Mutating a minibinder against a DUF5615 domain-containing protein from Runella

The target is a DUF5615 domain-containing protein from Runella, possibly just one domain of it. Its site is a stretch of helices and loops where aromatic and aliphatic side chains lie beside charged and polar ones. A 67-residue minibinder meets this surface with its second and third helices and the loop between them.

Target sequence: MKFLLDENLPSYYSEVFCIDKNHEGFHVSDYGLTNTPDDVIRVFAQANGFTIVTFDLDFSRLAALNNEAKPSVLTFRTSKMSKTFLKSFVENHLSELLPYLETGATVTVDDRKIRIKQLPF

Starting binder: QRLRELYEALARSGLSRARRRGYALLFEAAPNMSRRDYEILAEYIRRQRLGPVYEVFLAYARELDAQ

The predicted pose of the binder on its target:
């Protein structure tokens, strides 16, 4: 699965998703998409088979408005975000999320729980 | 054909490799985009003031509209 980190996450965090040969991590800067409207990033992600990884709710809101199964969105709403936290999350939780992300979902992670909503809404 | 024109326009644009790759992937996906999504993309490219690159996107849009 391919993951695309938006501008609000440090670009080097994308390497966290480069676990075994089954997954790849990218940042919007890898494609010159910094300072780019979220709707354009959504179009790019959908067209190229990316799951969006973000620290704000804007992409989940766009998913609701567009009535499409893709792109899937993984949103972190945690009080802290570090590379160590993200690595631990991927190691401990990504495999259980993959079936939902592959089919089409918004996944929101806060300090207390992981919320999964299947797309389209 | 239009893909070659895009690569030539990108080569003359002065854009970074990352930006050239991003625009190429968007254009390659254009045949499969909804009209709404293509219009979002076209407006974004227009605002970037990338004349030669935008002209290739416009030429392709006219071909889609003629179908």

All structures and mutational effects described here come from computational prediction, not from measurement. Each step mutates the incumbent, the best binder so far, and is ranked against it.

Step 1. The mutations are A18->S/L25->P/I40->P. In binder helix 2, A18 touches target Y31, and L25 lies against target Y31 and F44. In helix 3, I40 contacts target D39, V40 and V43. The variant ranks far lower and has no reliable placement on the target. Proline cannot donate a backbone hydrogen bond, so placing one in each contacting helix probably distorts both.

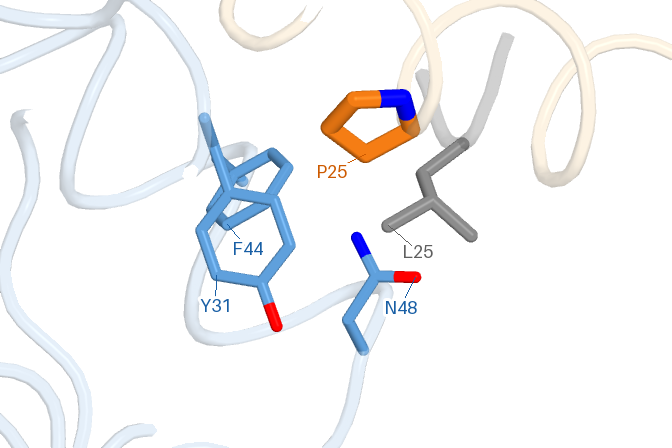
L25->P, overlaid on the incumbent's pose near target Y31, F44 and N48, with the old side chain gray, the new one orange and target residues blue. Throughout, dashed lines are the polar contacts of just the one model drawn; the text follows the consensus of the predictions, so the two can differ.

Step 2. R19->Q removes a positive charge from binder helix 2, where the arginine rests against target G32. Predicted binding is essentially unchanged, and the incumbent stays. The glutamine only grazes target Y31 and G32, suggesting that the arginine's charge and reach contribute little.

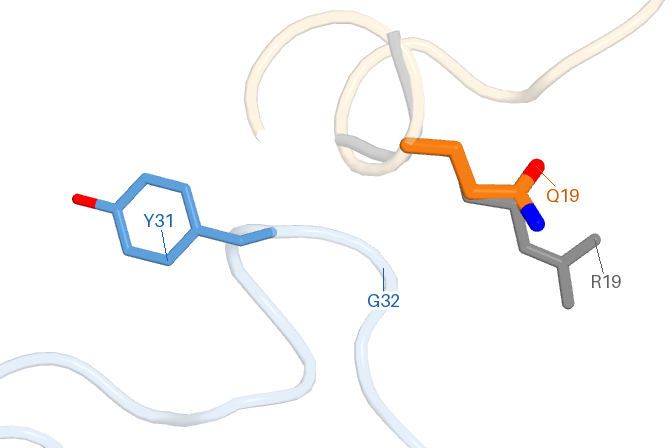
R19->Q beside target Y31 and G32.

Step 3. D37->Y/I40->W puts two aromatics into helix 3. Binder D37 forms a salt bridge with target R42, touches V43 and sits near the like-charged E68, while binder I40 covers target D39, V40 and V43. Predicted binding is greatly reduced, and the docking becomes uncertain. Tyrosine cannot keep the salt bridge, and tryptophan may be too large for the space isoleucine fills.

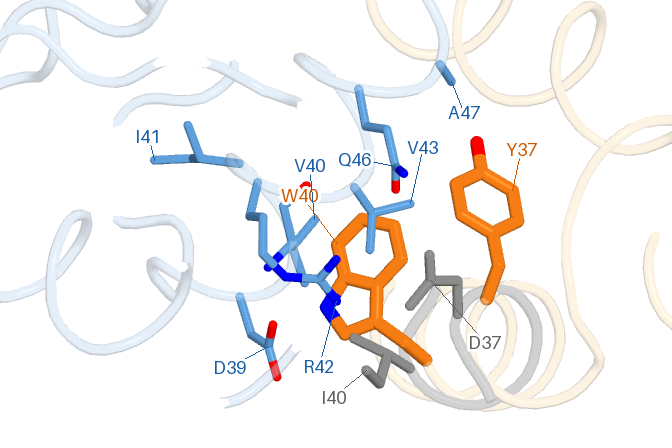
I40->W and D37->Y, overlaid on the incumbent's pose near target D39, V40, R42 and V43.

Step 4. In L25->F/R36->W, the first mutation enlarges the leucine against target Y31 and F44. The second replaces a helix 3 arginine that hydrogen bonds to target N66 but lies close to the positive R42. This variant ranks much worse, with no dependable bound structure. A rigid ring may fit the aromatic patch less well than leucine does, though the lost hydrogen bond could also matter.

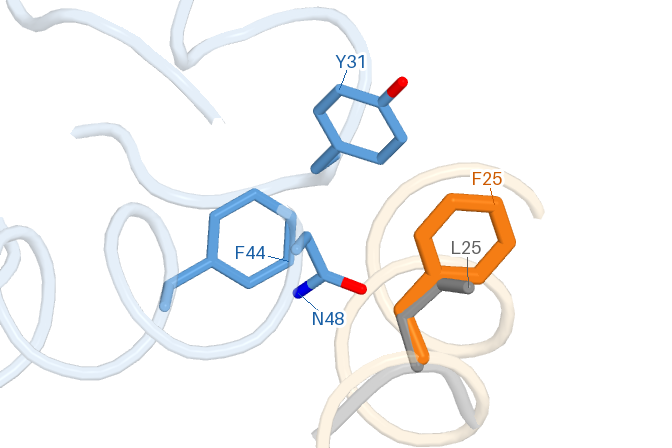
L25->F near target Y31, F44 and N48.

Step 5. A18->L/A29->L enlarges both contacting alanines of binder helix 2, which touch target Y31 and A47, respectively. The result ranks far below the incumbent, and its position on the target is unresolved. An alanine contact implies a close approach, so leucine at either place may push the helix away.

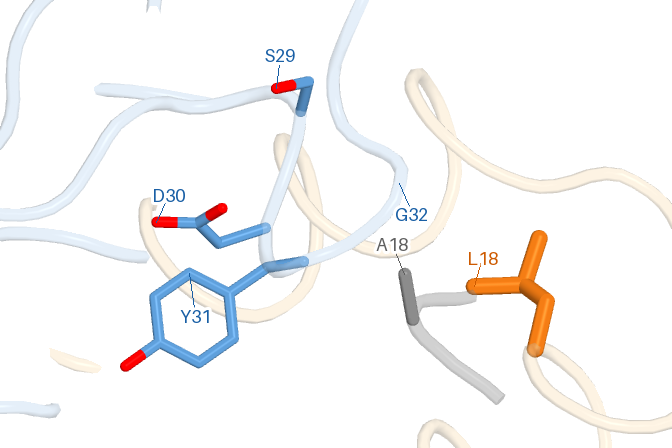
A18->L, overlaid on the incumbent's pose near target S29, D30, Y31 and G32.

Step 6. The next set is L25->V/L26->M/Y44->L. Both binder leucines contact target F44, and L25 also reaches Y31. Binder Y44, in helix 3, hydrogen bonds to target T36 and lies across T36, P37 and V40. Predicted binding is sharply reduced, and no clear binding mode emerges. All the new side chains are hydrophobic, which suggests that shape or the tyrosine's hydroxyl matters too.

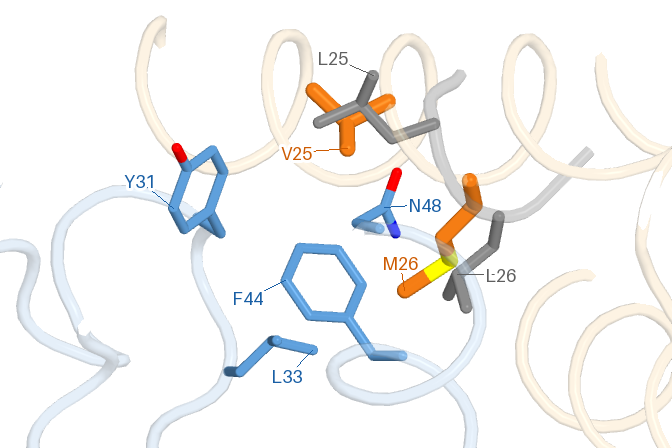
L25->V and L26->M near target Y31, L33, F44 and N48.

Step 7. L25->T/D37->I replaces the binder leucine at target Y31 and F44, along with the aspartate paired with target R42. The design ranks much lower and cannot be placed with confidence. Likely costs are a short polar group facing aromatic rings and the missing salt bridge. Both new residues also branch at the beta carbon, which tends to suit helices less well.

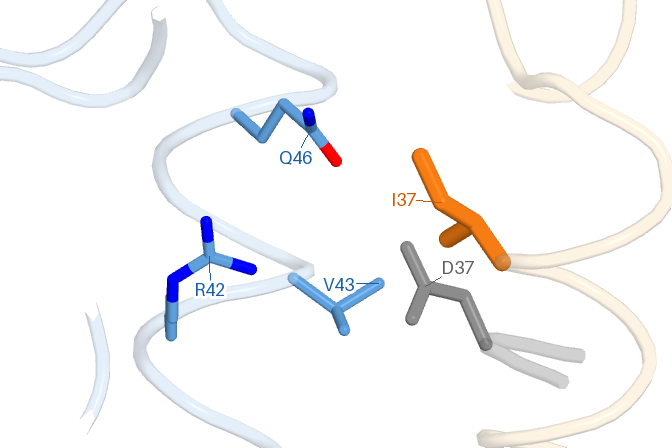
D37->I near target R42, V43 and Q46.

Step 8. R21->L/A29->I/Y44->I introduces aliphatic side chains in both helices. In helix 2, binder R21 leans on target Y31 and binder A29 on target A47, while binder Y44 meets target T36, P37 and V40. The variant ranks far worse, leaving the arrangement of the complex in doubt. As in step 5, position 29 may be crowded, and as in step 6, the hydroxyl that bonds to T36 is gone.

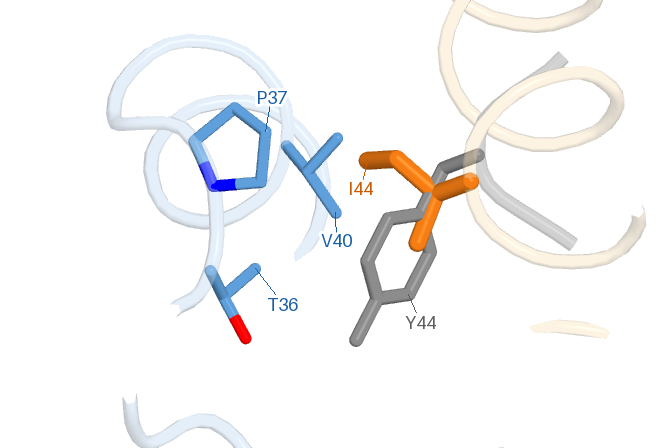
Y44->I, overlaid on the incumbent's pose near target T36, P37 and V40.

Step 9. With R21->W/M33->W/R36->T, the binder alters its arginine at target Y31, its loop methionine at target V43 and its hydrogen bond partner for target N66. A large reduction in predicted binding follows, with no trustworthy pose. Arginine and methionine can bend to follow a surface, whereas the bulky tryptophans may be unable to. The individual effects cannot be separated.

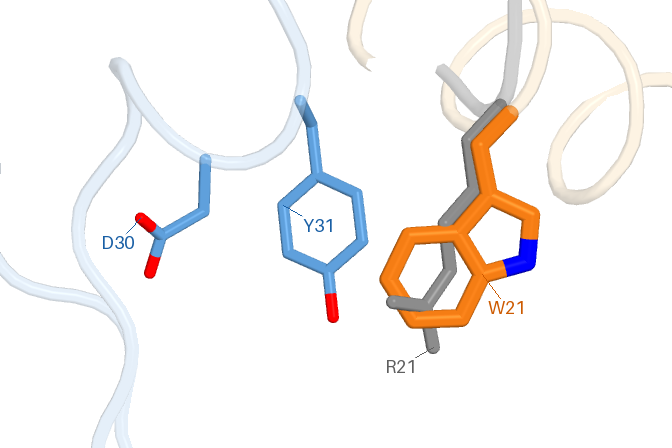
R21->W beside target D30 and Y31.

Step 10. R21->M/I40->L keeps a long, flexible side chain facing target Y31 and swaps the isoleucine at target D39, V40 and V43 for its isomer. The pair ranks lower, and the docked position is uncertain. Even these conservative changes carry a cost, perhaps because the tyrosine ring favors a nearby positive charge or because the valines suit isoleucine's branching.

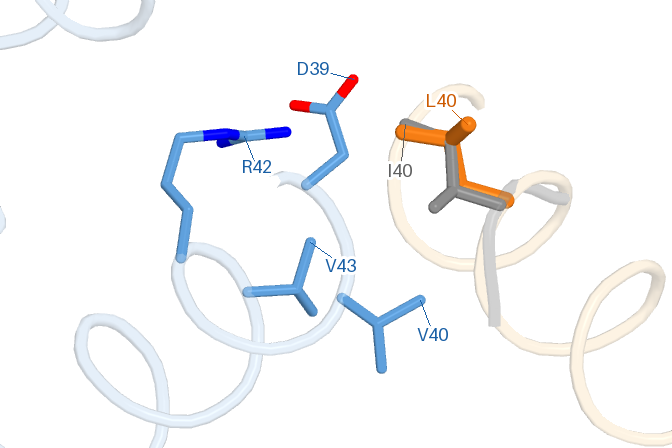
I40->L near target D39, V40, R42 and V43.

Step 11. R19->S/Y44->I shortens the binder residue at target G32 and removes the ring that lies over target T36, P37 and V40. Predicted binding is strongly reduced, and the model finds no convincing placement. Since position 19 accepted glutamine in step 2, losing the tyrosine's ring and hydrogen bond is the likelier cause, although serine is not tested alone.

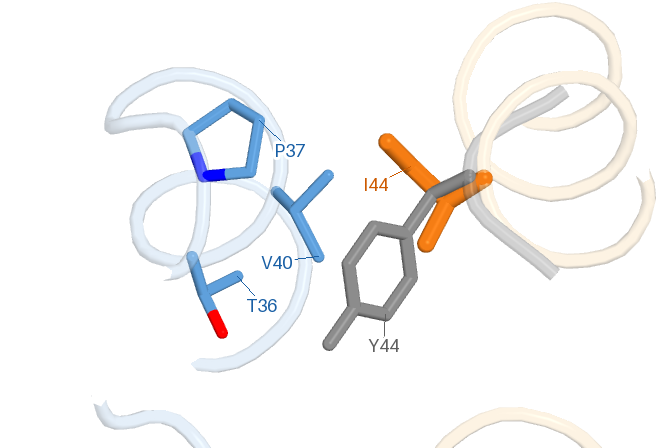
Y44->I near target T36, P37 and V40.

Step 12. M33->F/R36->N/D37->S reworks the binder loop and the start of helix 3. M33 touches target V43, R36 bonds to target N66, and D37 pairs with target R42 while also touching V43. The combination ranks worse and lacks a well-defined pose. Removing both charges eliminates possible repulsion from target R42 and E68, but any relief seems outweighed by the lost salt bridge, the shorter reach toward N66 or the stiffer loop side chain.

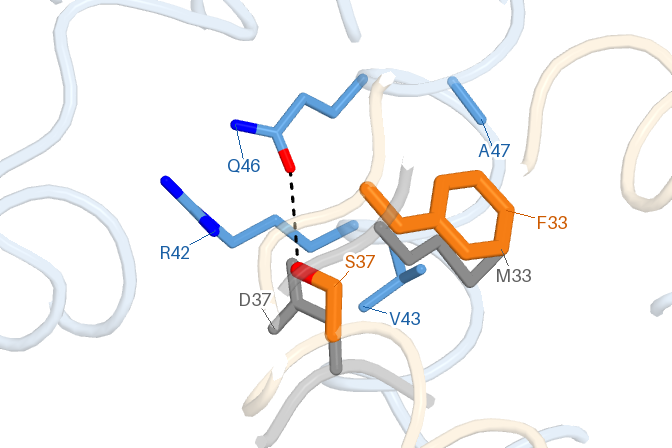
D37->S and M33->F near target R42, V43, Q46 and A47.

Step 13. L25->R/Y44->I places a charge where binder L25 meets target Y31 and F44, and again replaces the tyrosine that bonds to target T36. It ranks far lower, with no reliable docking. Burying a charge in the aromatic patch is probably costly, but the Y44 mutation, shared with steps 8 and 11, could account for the drop by itself.

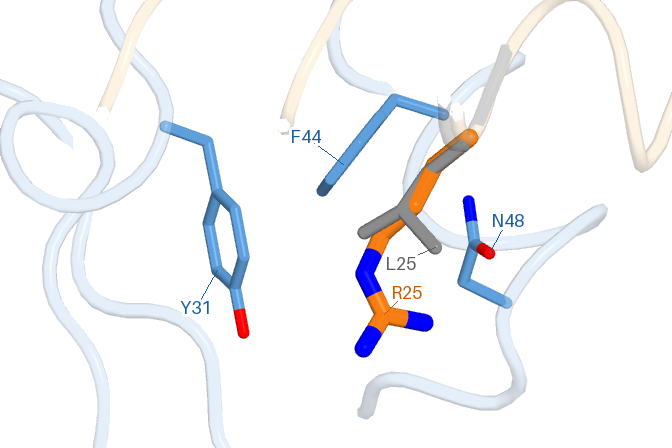
L25->R, overlaid on the incumbent's pose near target Y31, F44 and N48.

Step 14. R19->Q/L26->F/A29->G changes the helix 2 residues that touch target G32, F44 and A47, respectively. Predicted binding is improved, and the variant becomes the incumbent with all three mutations. Binder F26 reaches target L33 and V40 as well as F44, while Q19 only brushes target Y31 and G32, and G29 only brushes target A47 and N48. New hydrogen bonds join the backbone of binder L25 to target N48, the backbone of binder N32 to target Q46, and N32 to the backbone of target A47. Binder I40 loses contact with target D39. The ring plausibly fills a hydrophobic hollow while glycine lets the helix settle closer. R19->Q was neutral alone, so the gain probably comes from one or both of the other mutations.

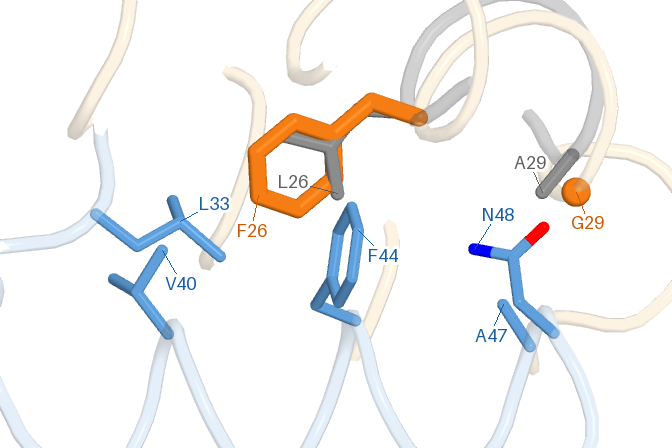
L26->F and A29->G near target L33, V40, F44, A47 and N48.

Step 15. Q1->N/R36->W changes the binder's first residue, which has no stable target contact, and the arginine that bonds to target N66 close to R42. The variant ranks higher and is carried forward. Neither N1 nor W36 makes a lasting contact, so the new side chains offer no clear explanation, although the like-charge pairing with R42 is gone. That W36 is tolerated here points to L25->F as the likelier problem in step 4.

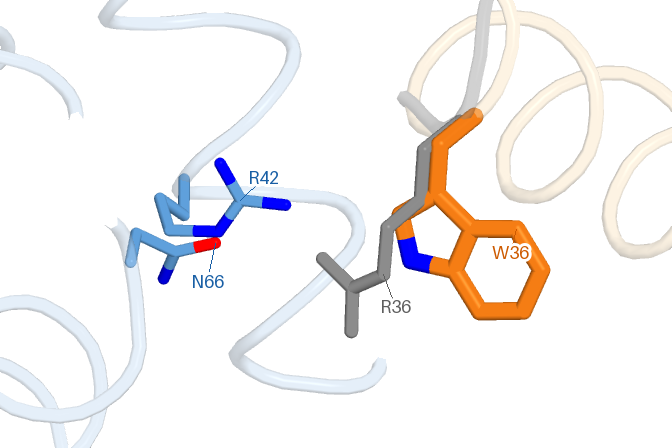
R36->W near target R42 and N66.

Step 16. F26->T puts a small polar side chain in place of the binder ring that contacts target L33, V40 and F44. Predicted binding is greatly reduced, so F26 is kept. The threonine only skims target F44 and N48, and the hydrogen bond from the backbone of binder L25 to N48 disappears. This single mutation suggests that hydrophobic bulk at position 26 both covers the patch and holds the helix in place for nearby polar contacts.

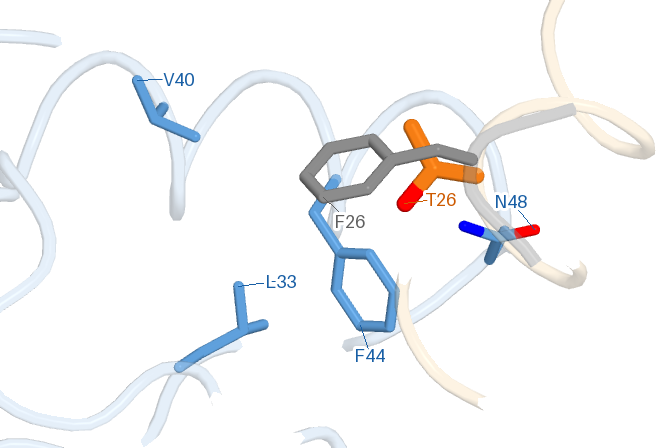
F26->T near target L33, V40, F44 and N48.

Step 17. W36->R restores the original residue in helix 3, where the tryptophan has no persistent target contact. The design ranks better and becomes the incumbent. Binder R36 regains its hydrogen bond to target N66, which appears to outweigh its proximity to target R42. The gain in step 15 therefore probably came from Q1->N, now the only difference from the step 14 design, for reasons the contacts do not reveal.

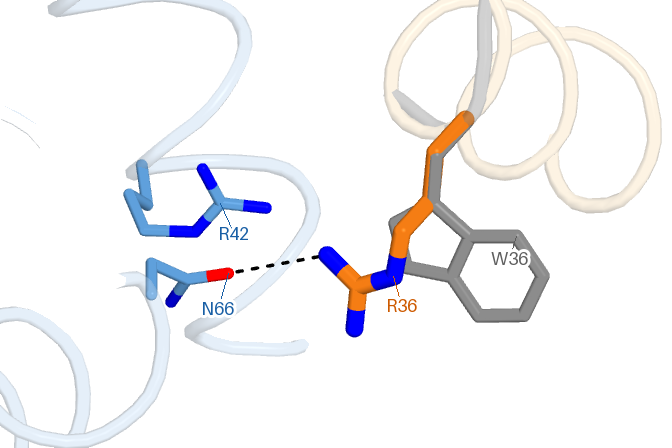
W36->R near target R42 and N66.

The best design overall is that of step 17, which carries Q1->N/R19->Q/L26->F/A29->G. It ranks far higher than the starting binder, and its interface is predicted with confidence.

Final binder: NRLRELYEALARSGLSRAQRRGYALFFEGAPNMSRRDYEILAEYIRRQRLGPVYEVFLAYARELDAQ

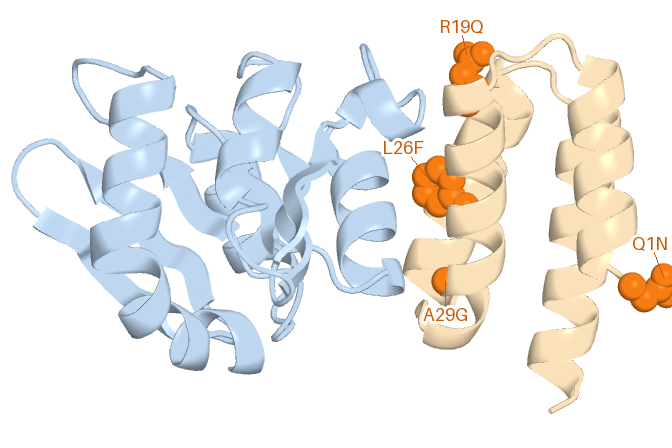
The whole final complex, with the target pale blue, the binder pale orange and side chains that differ from the start as orange spheres.

For this target, the predictions favor a hydrophobic center on binder helix 2. The clearest need is a large nonpolar side chain at position 26, with phenylalanine covering target L33, V40 and F44. Beside it, they favor leucine at 25, against target Y31, F44, N48 and F50, and a minimal residue at 29, which may allow the hydrogen bonds to target Q46, A47 and N48. Binder A18 and R21 stay against target Y31, while position 19 accepts arginine or glutamine.

In the loop and helix 3, the favored design keeps M33 and I40 against target V43, an acidic residue at 37 for target R42, arginine at 36 for target N66, and tyrosine at 44 for target T36, P37 and V40. Apart from positions 19, 26 and 36, these preferences rest on combined mutations and are less certain. The predictions argue against a small polar residue at 26 and, more tentatively, against helix prolines, added bulk at 18, 29 or 40, replacing L25, breaking the salt bridge and exchanging Y44 for an aliphatic side chain.